# Minibinder design against a molybdopterin synthase sulfur carrier subunit

A single tyrosine, the only one in the target, sits on a strand amid small and hydrophobic residues and proline-bearing loops. This site belongs to the molybdopterin synthase sulfur carrier subunit of a Chloroflexota bacterium and was approached with a 66-residue helical binder. All structures were computed, and every verdict on binding is a prediction from a modeled interface, not a measurement.

Target sequence: MPTLHVPNSLLQLADGETKFILRGETLREVFEDLIKVCPKLAAAIITPDGLRTELAVALDGSILDSTGLLESVKEDAEIYLVPPIGGGSQRDH

Starting binder: DVSLRDLQEAARGISKEAIARLIFHIGKGGSFEEFVRKYNVPPSERERYRRFFNAFRIFNFGEPPQ

Predicted structure:
């Protein structure tokens, strides 16, 4: 079962739980299970349209933005919340 | 305390692939020195990578130095 790691700043919304073992075969399903398990935490990271745009997910050595919620999740996947990470070059630099 | 914005700023100038490697390595409890050796991090990049490493540890685990 995939494991979602809770960043320290959100632990209060998780009642002190540092991680959740969740059900789901895709990121969307995992976050839908989070809504059932810990709705306060879910409200801080998810909207009806998916993951909040200020968030991204580190999954199995990859960074997925809010558009990657249909990605498959392995049974032993480790999931971390991160800010969006830009691509290669940034024109604003 | 490290916010999402602070962490995003710390990630500046580091490739997406290197960020993912750092996060996964930190999640397994690896040290920064082990990361440098495993991925042959050039000396010129080590300060930037160390800054992200420390920021993510605080962001995710809330571990101030003892």
């Amino acid at each position: 079962m995939p494991t979602l790691h809770v960043p320290n700043s959100l632990l209060q919304l998780a009642d002190g739980e540092t991680k959740f073992i969740l059900r789901g075969e895709t990121l969307r399903e995992v976050f839908e299970d989070l809504i059932k398990v810990c709705p306060k935490l879910a409200a801080a990271i998810i909207t009806p349209d998916g993951l909040r745009t200020e968030l991204a997910v580190a999954l199995d050595g990859s960074i997925l933005d809010s558009t990657g919620l249909l990605e498959s999740v392995k049974e032993d996947a480790e999931i971390y919340l991160v800010p969006p990470i830009g691509g290669g070059s940034q024109r604003d630099h | 305390d490290v916010s999402l914005r602070d962490l995003q700023e710390a990630a500046r100038g580091i490739s997406k692939e290197a960020i993912a490697r750092l996060i996964f390595h930190i999640g397994k409890g690896g040290s920064f020195e082990e990361f440098v050796r495993k991925y042959n991090v050039p000396p010129s990049e080590r300060e930037r990578y160390r800054r992200f490493f420390n920021a993510f540890r605080i962001f995710n685990f809330g571990e101030p130095p003892q």

Initially, the binder's helix 1 lay against target Leu55, Pro83 and Pro84. Helix 2 covered target Ala58, Gly61 to Ile63, Tyr80 and Ile85, while helix 4 met Pro7, Asn8 and Tyr80. All changes were made in the binder, each on the best design so far.

## 1. A11R + F61Y

This mutant was far inferior to the starting design by the score. Binder Ala11 in helix 1 had grazed target Ile85, and Phe61 in helix 4 had grazed target Asn8. No reliable pose emerged afterward. A long, charged arginine may have fitted poorly beside isoleucine, but the two changes could not be separated.

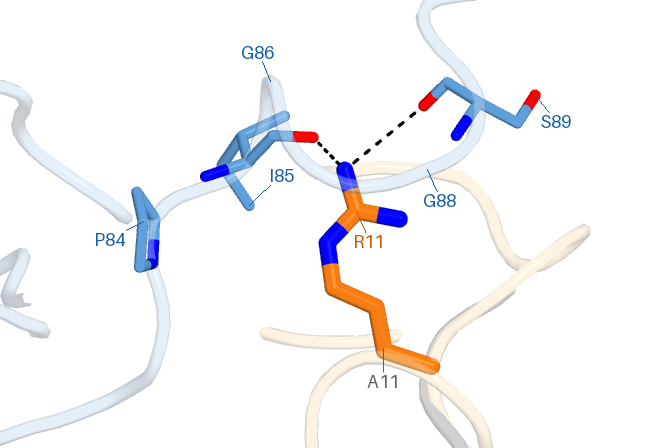
A11R near target Pro84, Ile85 and Ser89, with the old side chain gray, the new one orange and target residues blue. Dashes in these pictures mark polar contacts in a single prediction; the text follows the consensus of the predictions, so the two can differ.

## 2. R12T + I23V

The score left this pair about level with the starting design, which was retained. Binder loop position 12 made no lasting contact with either side chain. In helix 2, Val23 touched target Ala58 and Tyr80 just as Ile23 had, suggesting that the extra carbon was dispensable.

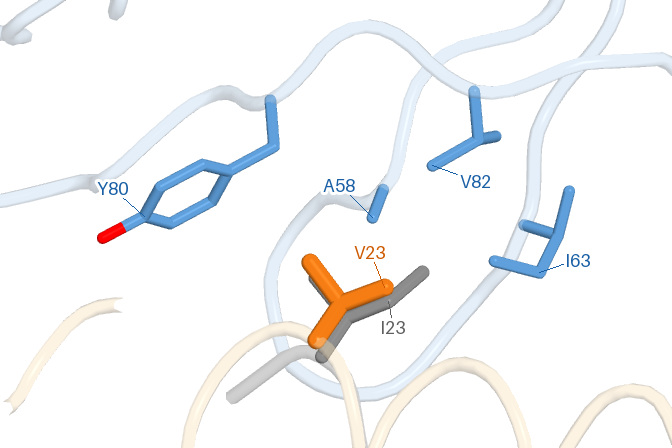
I23V beside target Ala58, Ile63 and Tyr80.

## 3. F24M

F24M was superior by the score and became the best design so far. Phe24 in the binder's helix 2 had only brushed target Gly61, whereas methionine settled against Ala58, Asp60 and Tyr80. Its flexible chain probably followed a surface that the rigid ring could not.

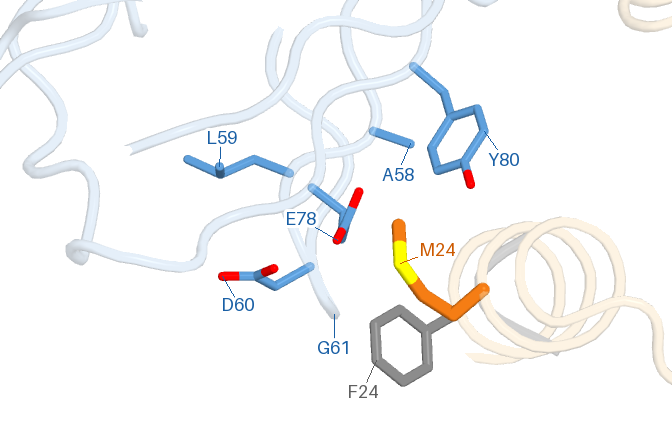
F24M among target Ala58, Asp60, Gly61 and Tyr80.

## 4. L4E

By the score, L4E was inferior to the F24M design. Binder Leu4 in helix 1 had rested on target Leu55, Val82 and Pro83, and glutamate kept only Pro83. A charged group likely suited this hydrophobic patch poorly, and new contacts from binder Ala11, Met24 and Phe59 did not compensate.

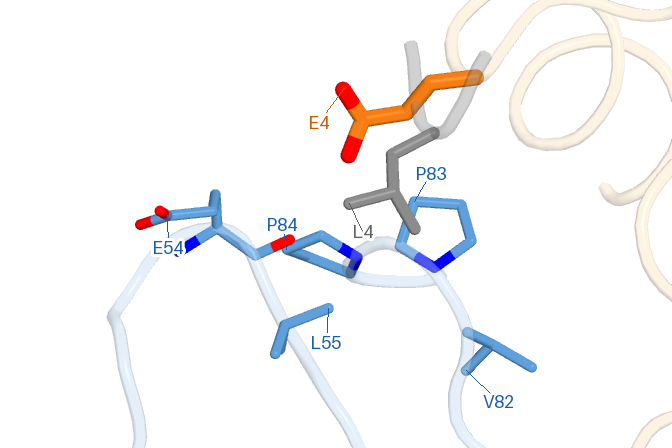
L4E near target Leu55, Val82 and Pro83.

## 5. F56I

This change proved far inferior by the score. Binder Phe56 in helix 4 had leaned on target Tyr80, but isoleucine found no stable partner. The binder shifted, losing contacts from Leu4, Gln8 and Lys16 while gaining others along helix 4. The aromatic pairing may have held the original placement.

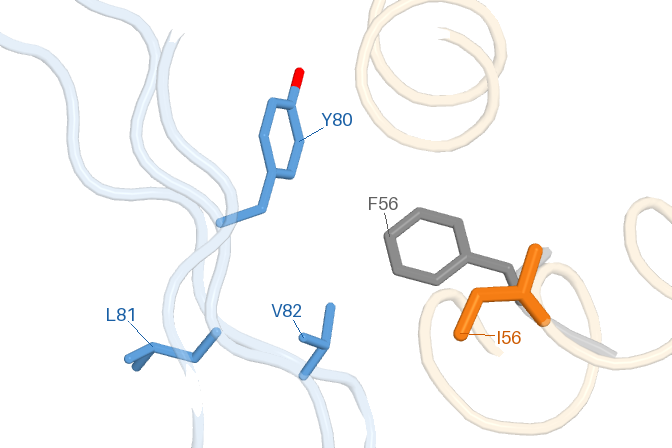
F56I beside target Tyr80, Leu81 and Val82.

## 6. I19M + F59L

The score rated this mutant far inferior to the best design so far. Binder Ile19 in helix 2 had met target Ile85, while Phe59 in helix 4 had covered target Pro7 and formed a backbone hydrogen bond with Asn8. The new pose was uncertain. Aromatic rings pack well on proline, so losing one may have hurt, though I19M could also have been responsible.

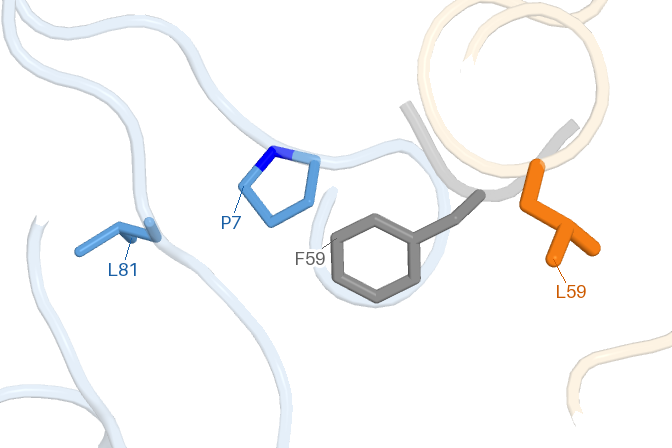
F59L near target Pro7 and Leu81.

## 7. A20H + G27M

Together these helix 2 changes were far inferior by the score. Binder Ala20 had nestled against target Gly61, Ser62 and Ile63, with Gly27 just reaching target Tyr80. The mutant could not be placed with confidence. Either larger side chain might have pushed the helix away.

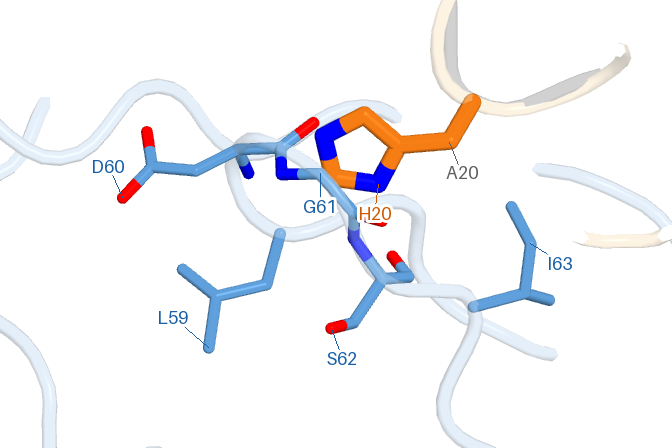
A20H, laid onto the earlier design's pose, beside target Gly61, Ser62 and Ile63.

## 8. Q8I

Q8I came out far inferior by the score, with no dependable pose. Gln8 in the binder's helix 1 had lain against target Pro83 and hydrogen-bonded to the backbone of Pro84. An isoleucine side chain cannot make that bond, which plausibly contributed to the drop.

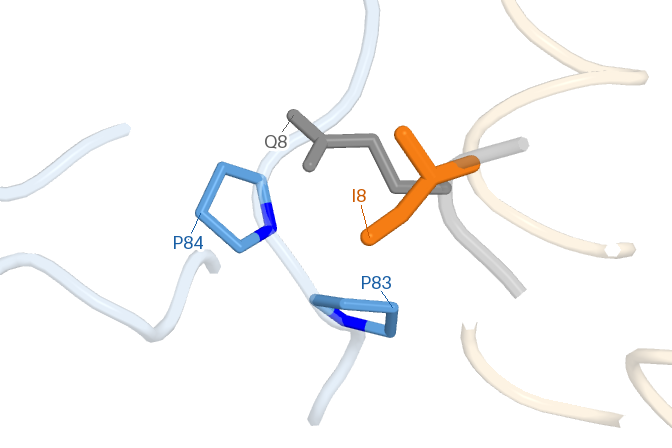
Q8I next to target Pro83 and Pro84.

## 9. G27A

The score marked G27A as far inferior. In helix 2, binder Ala27 pressed on target Tyr80, which glycine had only skimmed, and binder Leu4 gained a contact with target Glu54. These gains did not explain the result. Perhaps even a methyl group crowded the tyrosine.

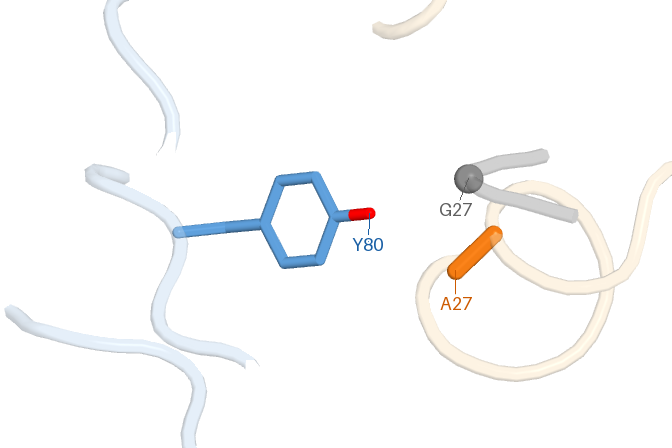
G27A facing target Tyr80.

## 10. L4M

L4M roughly tied the best design so far by the score and was not adopted. Methionine preserved the binder's contacts with target Leu55, Val82 and Pro83. Unlike glutamate, it apparently supplied the nonpolar bulk that this patch favored.

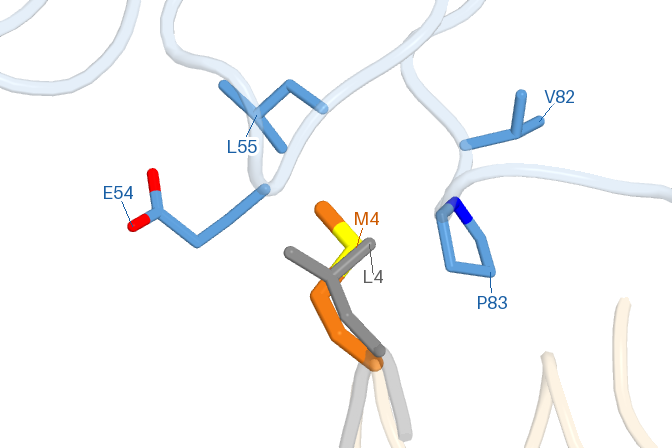
L4M against target Leu55, Val82 and Pro83.

## 11. L4T + G27A

This combination was far inferior by the score and lacked a trustworthy pose. Threonine is shorter and more polar than binder Leu4, which had spanned target Leu55, Val82 and Pro83. However, G27A beside target Tyr80 had already caused a large drop alone, so little could be learned about threonine.

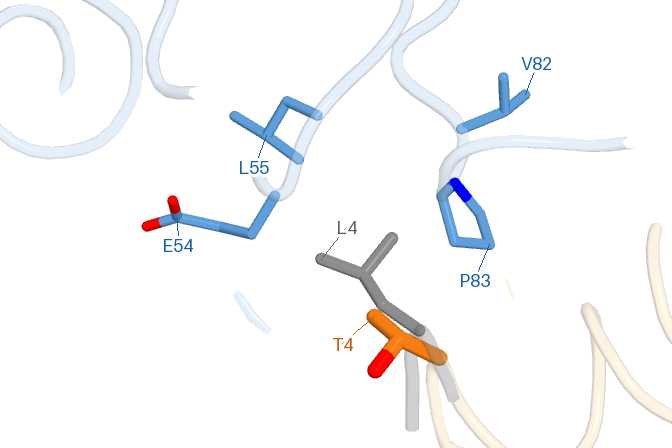
L4T near target Leu55, Val82 and Pro83.

## 12. I19Y + G27Y

Judged by the score, the double tyrosine mutant was far inferior. It put large rings in helix 2, where binder Ile19 had touched target Ile85 and Gly27 had approached target Tyr80. No convincing pose resulted. This fitted a lack of room at position 27, without clearing position 19.

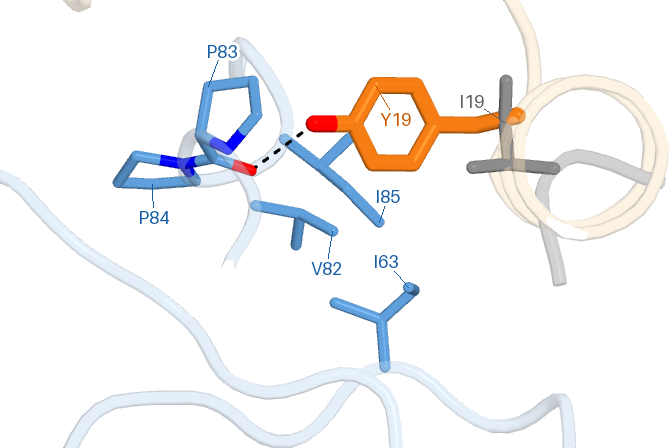
I19Y near target Ile63, Val82 and Ile85.

## 13. E45K + F59Y

These helix 4 changes were superior by the score, and both were carried forward alongside F24M. Binder Tyr59 retained phenylalanine's contact with target Pro7 and its backbone bond with Asn8. It also reached target Leu81 and hydrogen-bonded to that residue's backbone, presumably through the new hydroxyl. Binder position 45 had no consistent contact before or after, making tyrosine the likelier contributor, although neither change was tested alone.

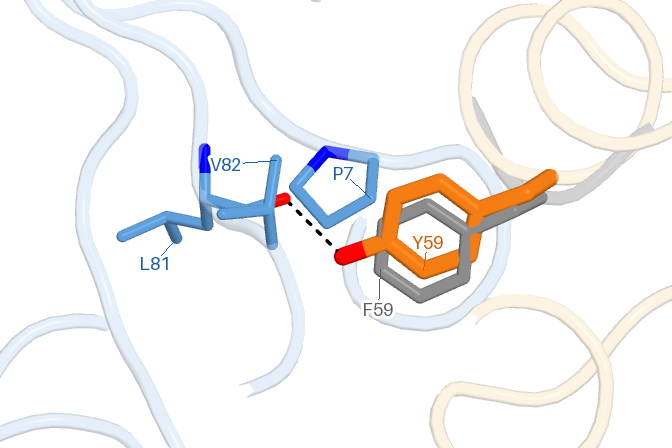
F59Y beside target Pro7, Leu81 and Val82.

## 14. L4A + Y59M

Against the newly improved design, this pair was inferior by the score. Binder Ala4 kept target Pro83 but lost Leu55 and Val82. Binder Met59 held the backbone bond with target Asn8 and touched Pro83, but gave up Pro7 and Leu81. Elsewhere, binder Leu7 and Ile23 gained contacts while Lys16 and Ile19 lost theirs. Both the smaller side chain and the missing ring could have mattered.

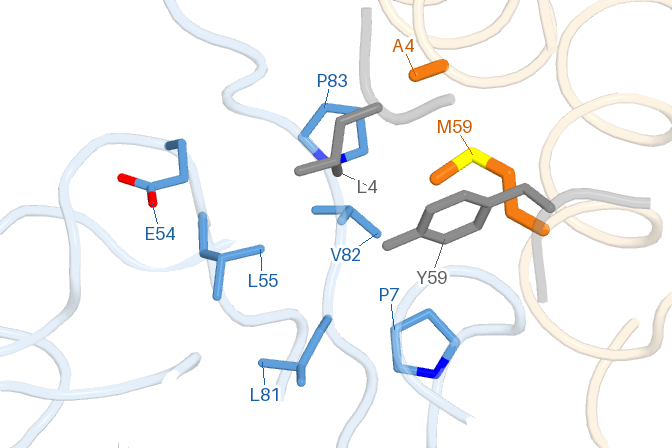
L4A and Y59M near target Pro7, Leu55, Leu81 and Pro83.

## 15. I19V + N60Q

The score found this mutant superior, making it the best design so far. Binder Val19 maintained the contact with target Ile85. In helix 4, Gln60 kept asparagine's contact with target Tyr80 and backbone bond with Asn8, while adding contact with Pro7 and a hydrogen bond to the Val6 backbone. Binder Met24 also reached target Leu59, though Tyr59 no longer packed against target Leu81. Glutamine's extra reach was a plausible cause, but it was not tested separately.

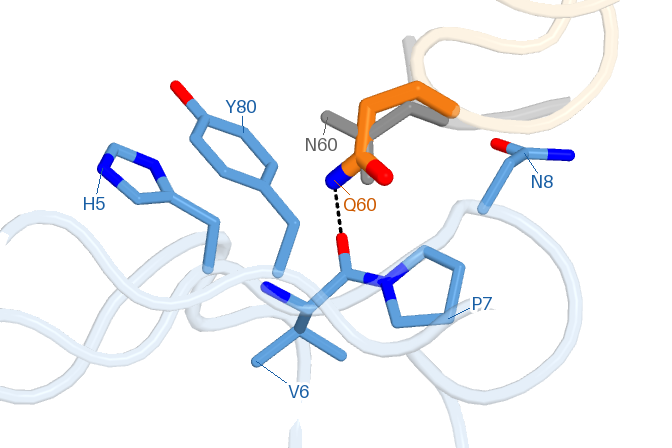
N60Q beside target Val6, Pro7, Asn8 and Tyr80.

## 16. A11W + F56L

A11W + F56L was far inferior by the score, and its placement was unresolved. Tryptophan added bulk where binder Ala11 had lightly touched target Ile85, and leucine removed the binder ring that met target Tyr80. The result echoed F56I, though either change might have caused it.

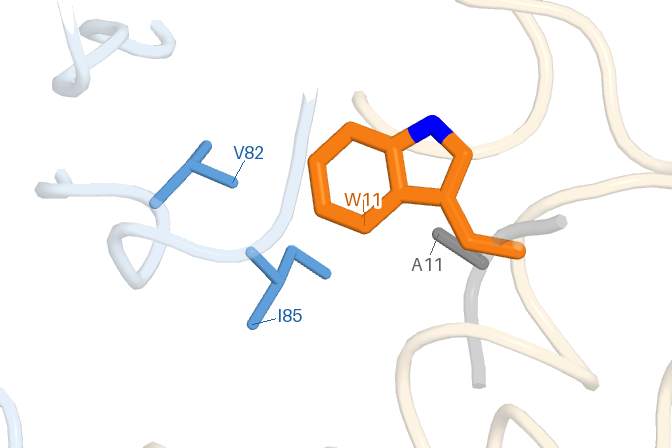
A11W near target Val82 and Ile85.

## 17. L4F + Q8R

By the score, these helix 1 changes were inferior to the best design so far. Binder Phe4 still covered target Leu55, Val82 and Pro83. Binder Arg8 stayed on target Pro83 but lost the hydrogen bond to the Pro84 backbone. That loss was the more evident suspect, in keeping with Q8I, but phenylalanine may have shared the blame.

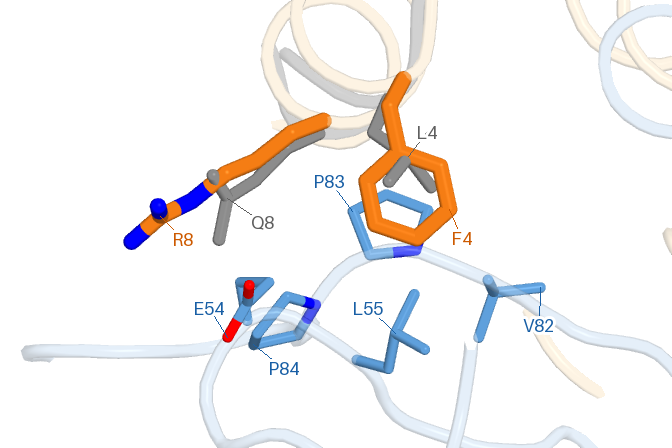
L4F and Q8R near target Leu55, Val82, Pro83 and Pro84.

## The overall best design

Mutant 15 was the overall best, carrying I19V + F24M + E45K + F59Y + N60Q. It was far superior to the start by the score, with a confidently predicted interface.

Final binder: DVSLRDLQEAARGISKEAVARLIMHIGKGGSFEEFVRKYNVPPSKRERYRRFFNAFRIYQFGEPPQ

In this model, binder Ser15, Ala18, Lys45 and Tyr49 also gathered around target Asp92, with hydrogen bonds from Ser15 and Tyr49. Lys45 may therefore have played a part, though the value of this cluster was not established.

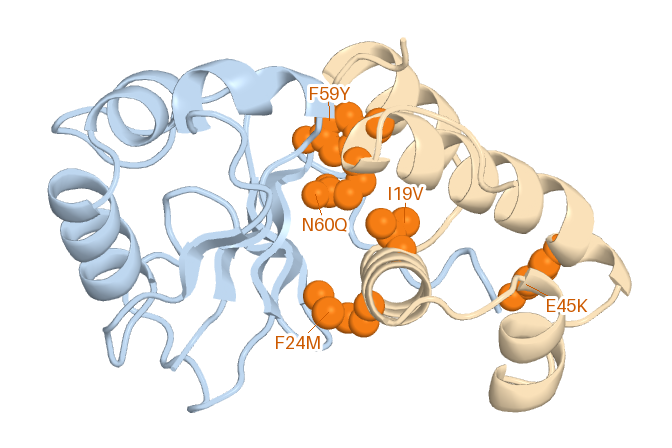
The final complex, with the target pale blue, the binder pale orange and side chains that differ from the start as orange spheres.

## What the target wants from a binder

The predictions favored a close fit around target Tyr80: an aromatic ring at binder position 56, flexible methionine at 24, isoleucine or valine at 23, and glycine at 27. On the target's Leu55, Val82 and Pro83 patch, they favored leucine or methionine at binder position 4.

They also favored hydrogen bonds to the target's backbone, from binder Gln8 to Pro84, Tyr59 to Leu81 and Gln60 to Val6, alongside the backbone pairing with Asn8. The evidence for Tyr59 and Gln60 came from paired changes.

The predictions argued most clearly against adding a side chain at binder position 27, removing the ring at 56, placing a negative charge at 4, or making position 8 nonpolar. Larger residues at 11, 19 and 20 appeared only in far inferior pairs, so they remained suspect without being individually ruled out.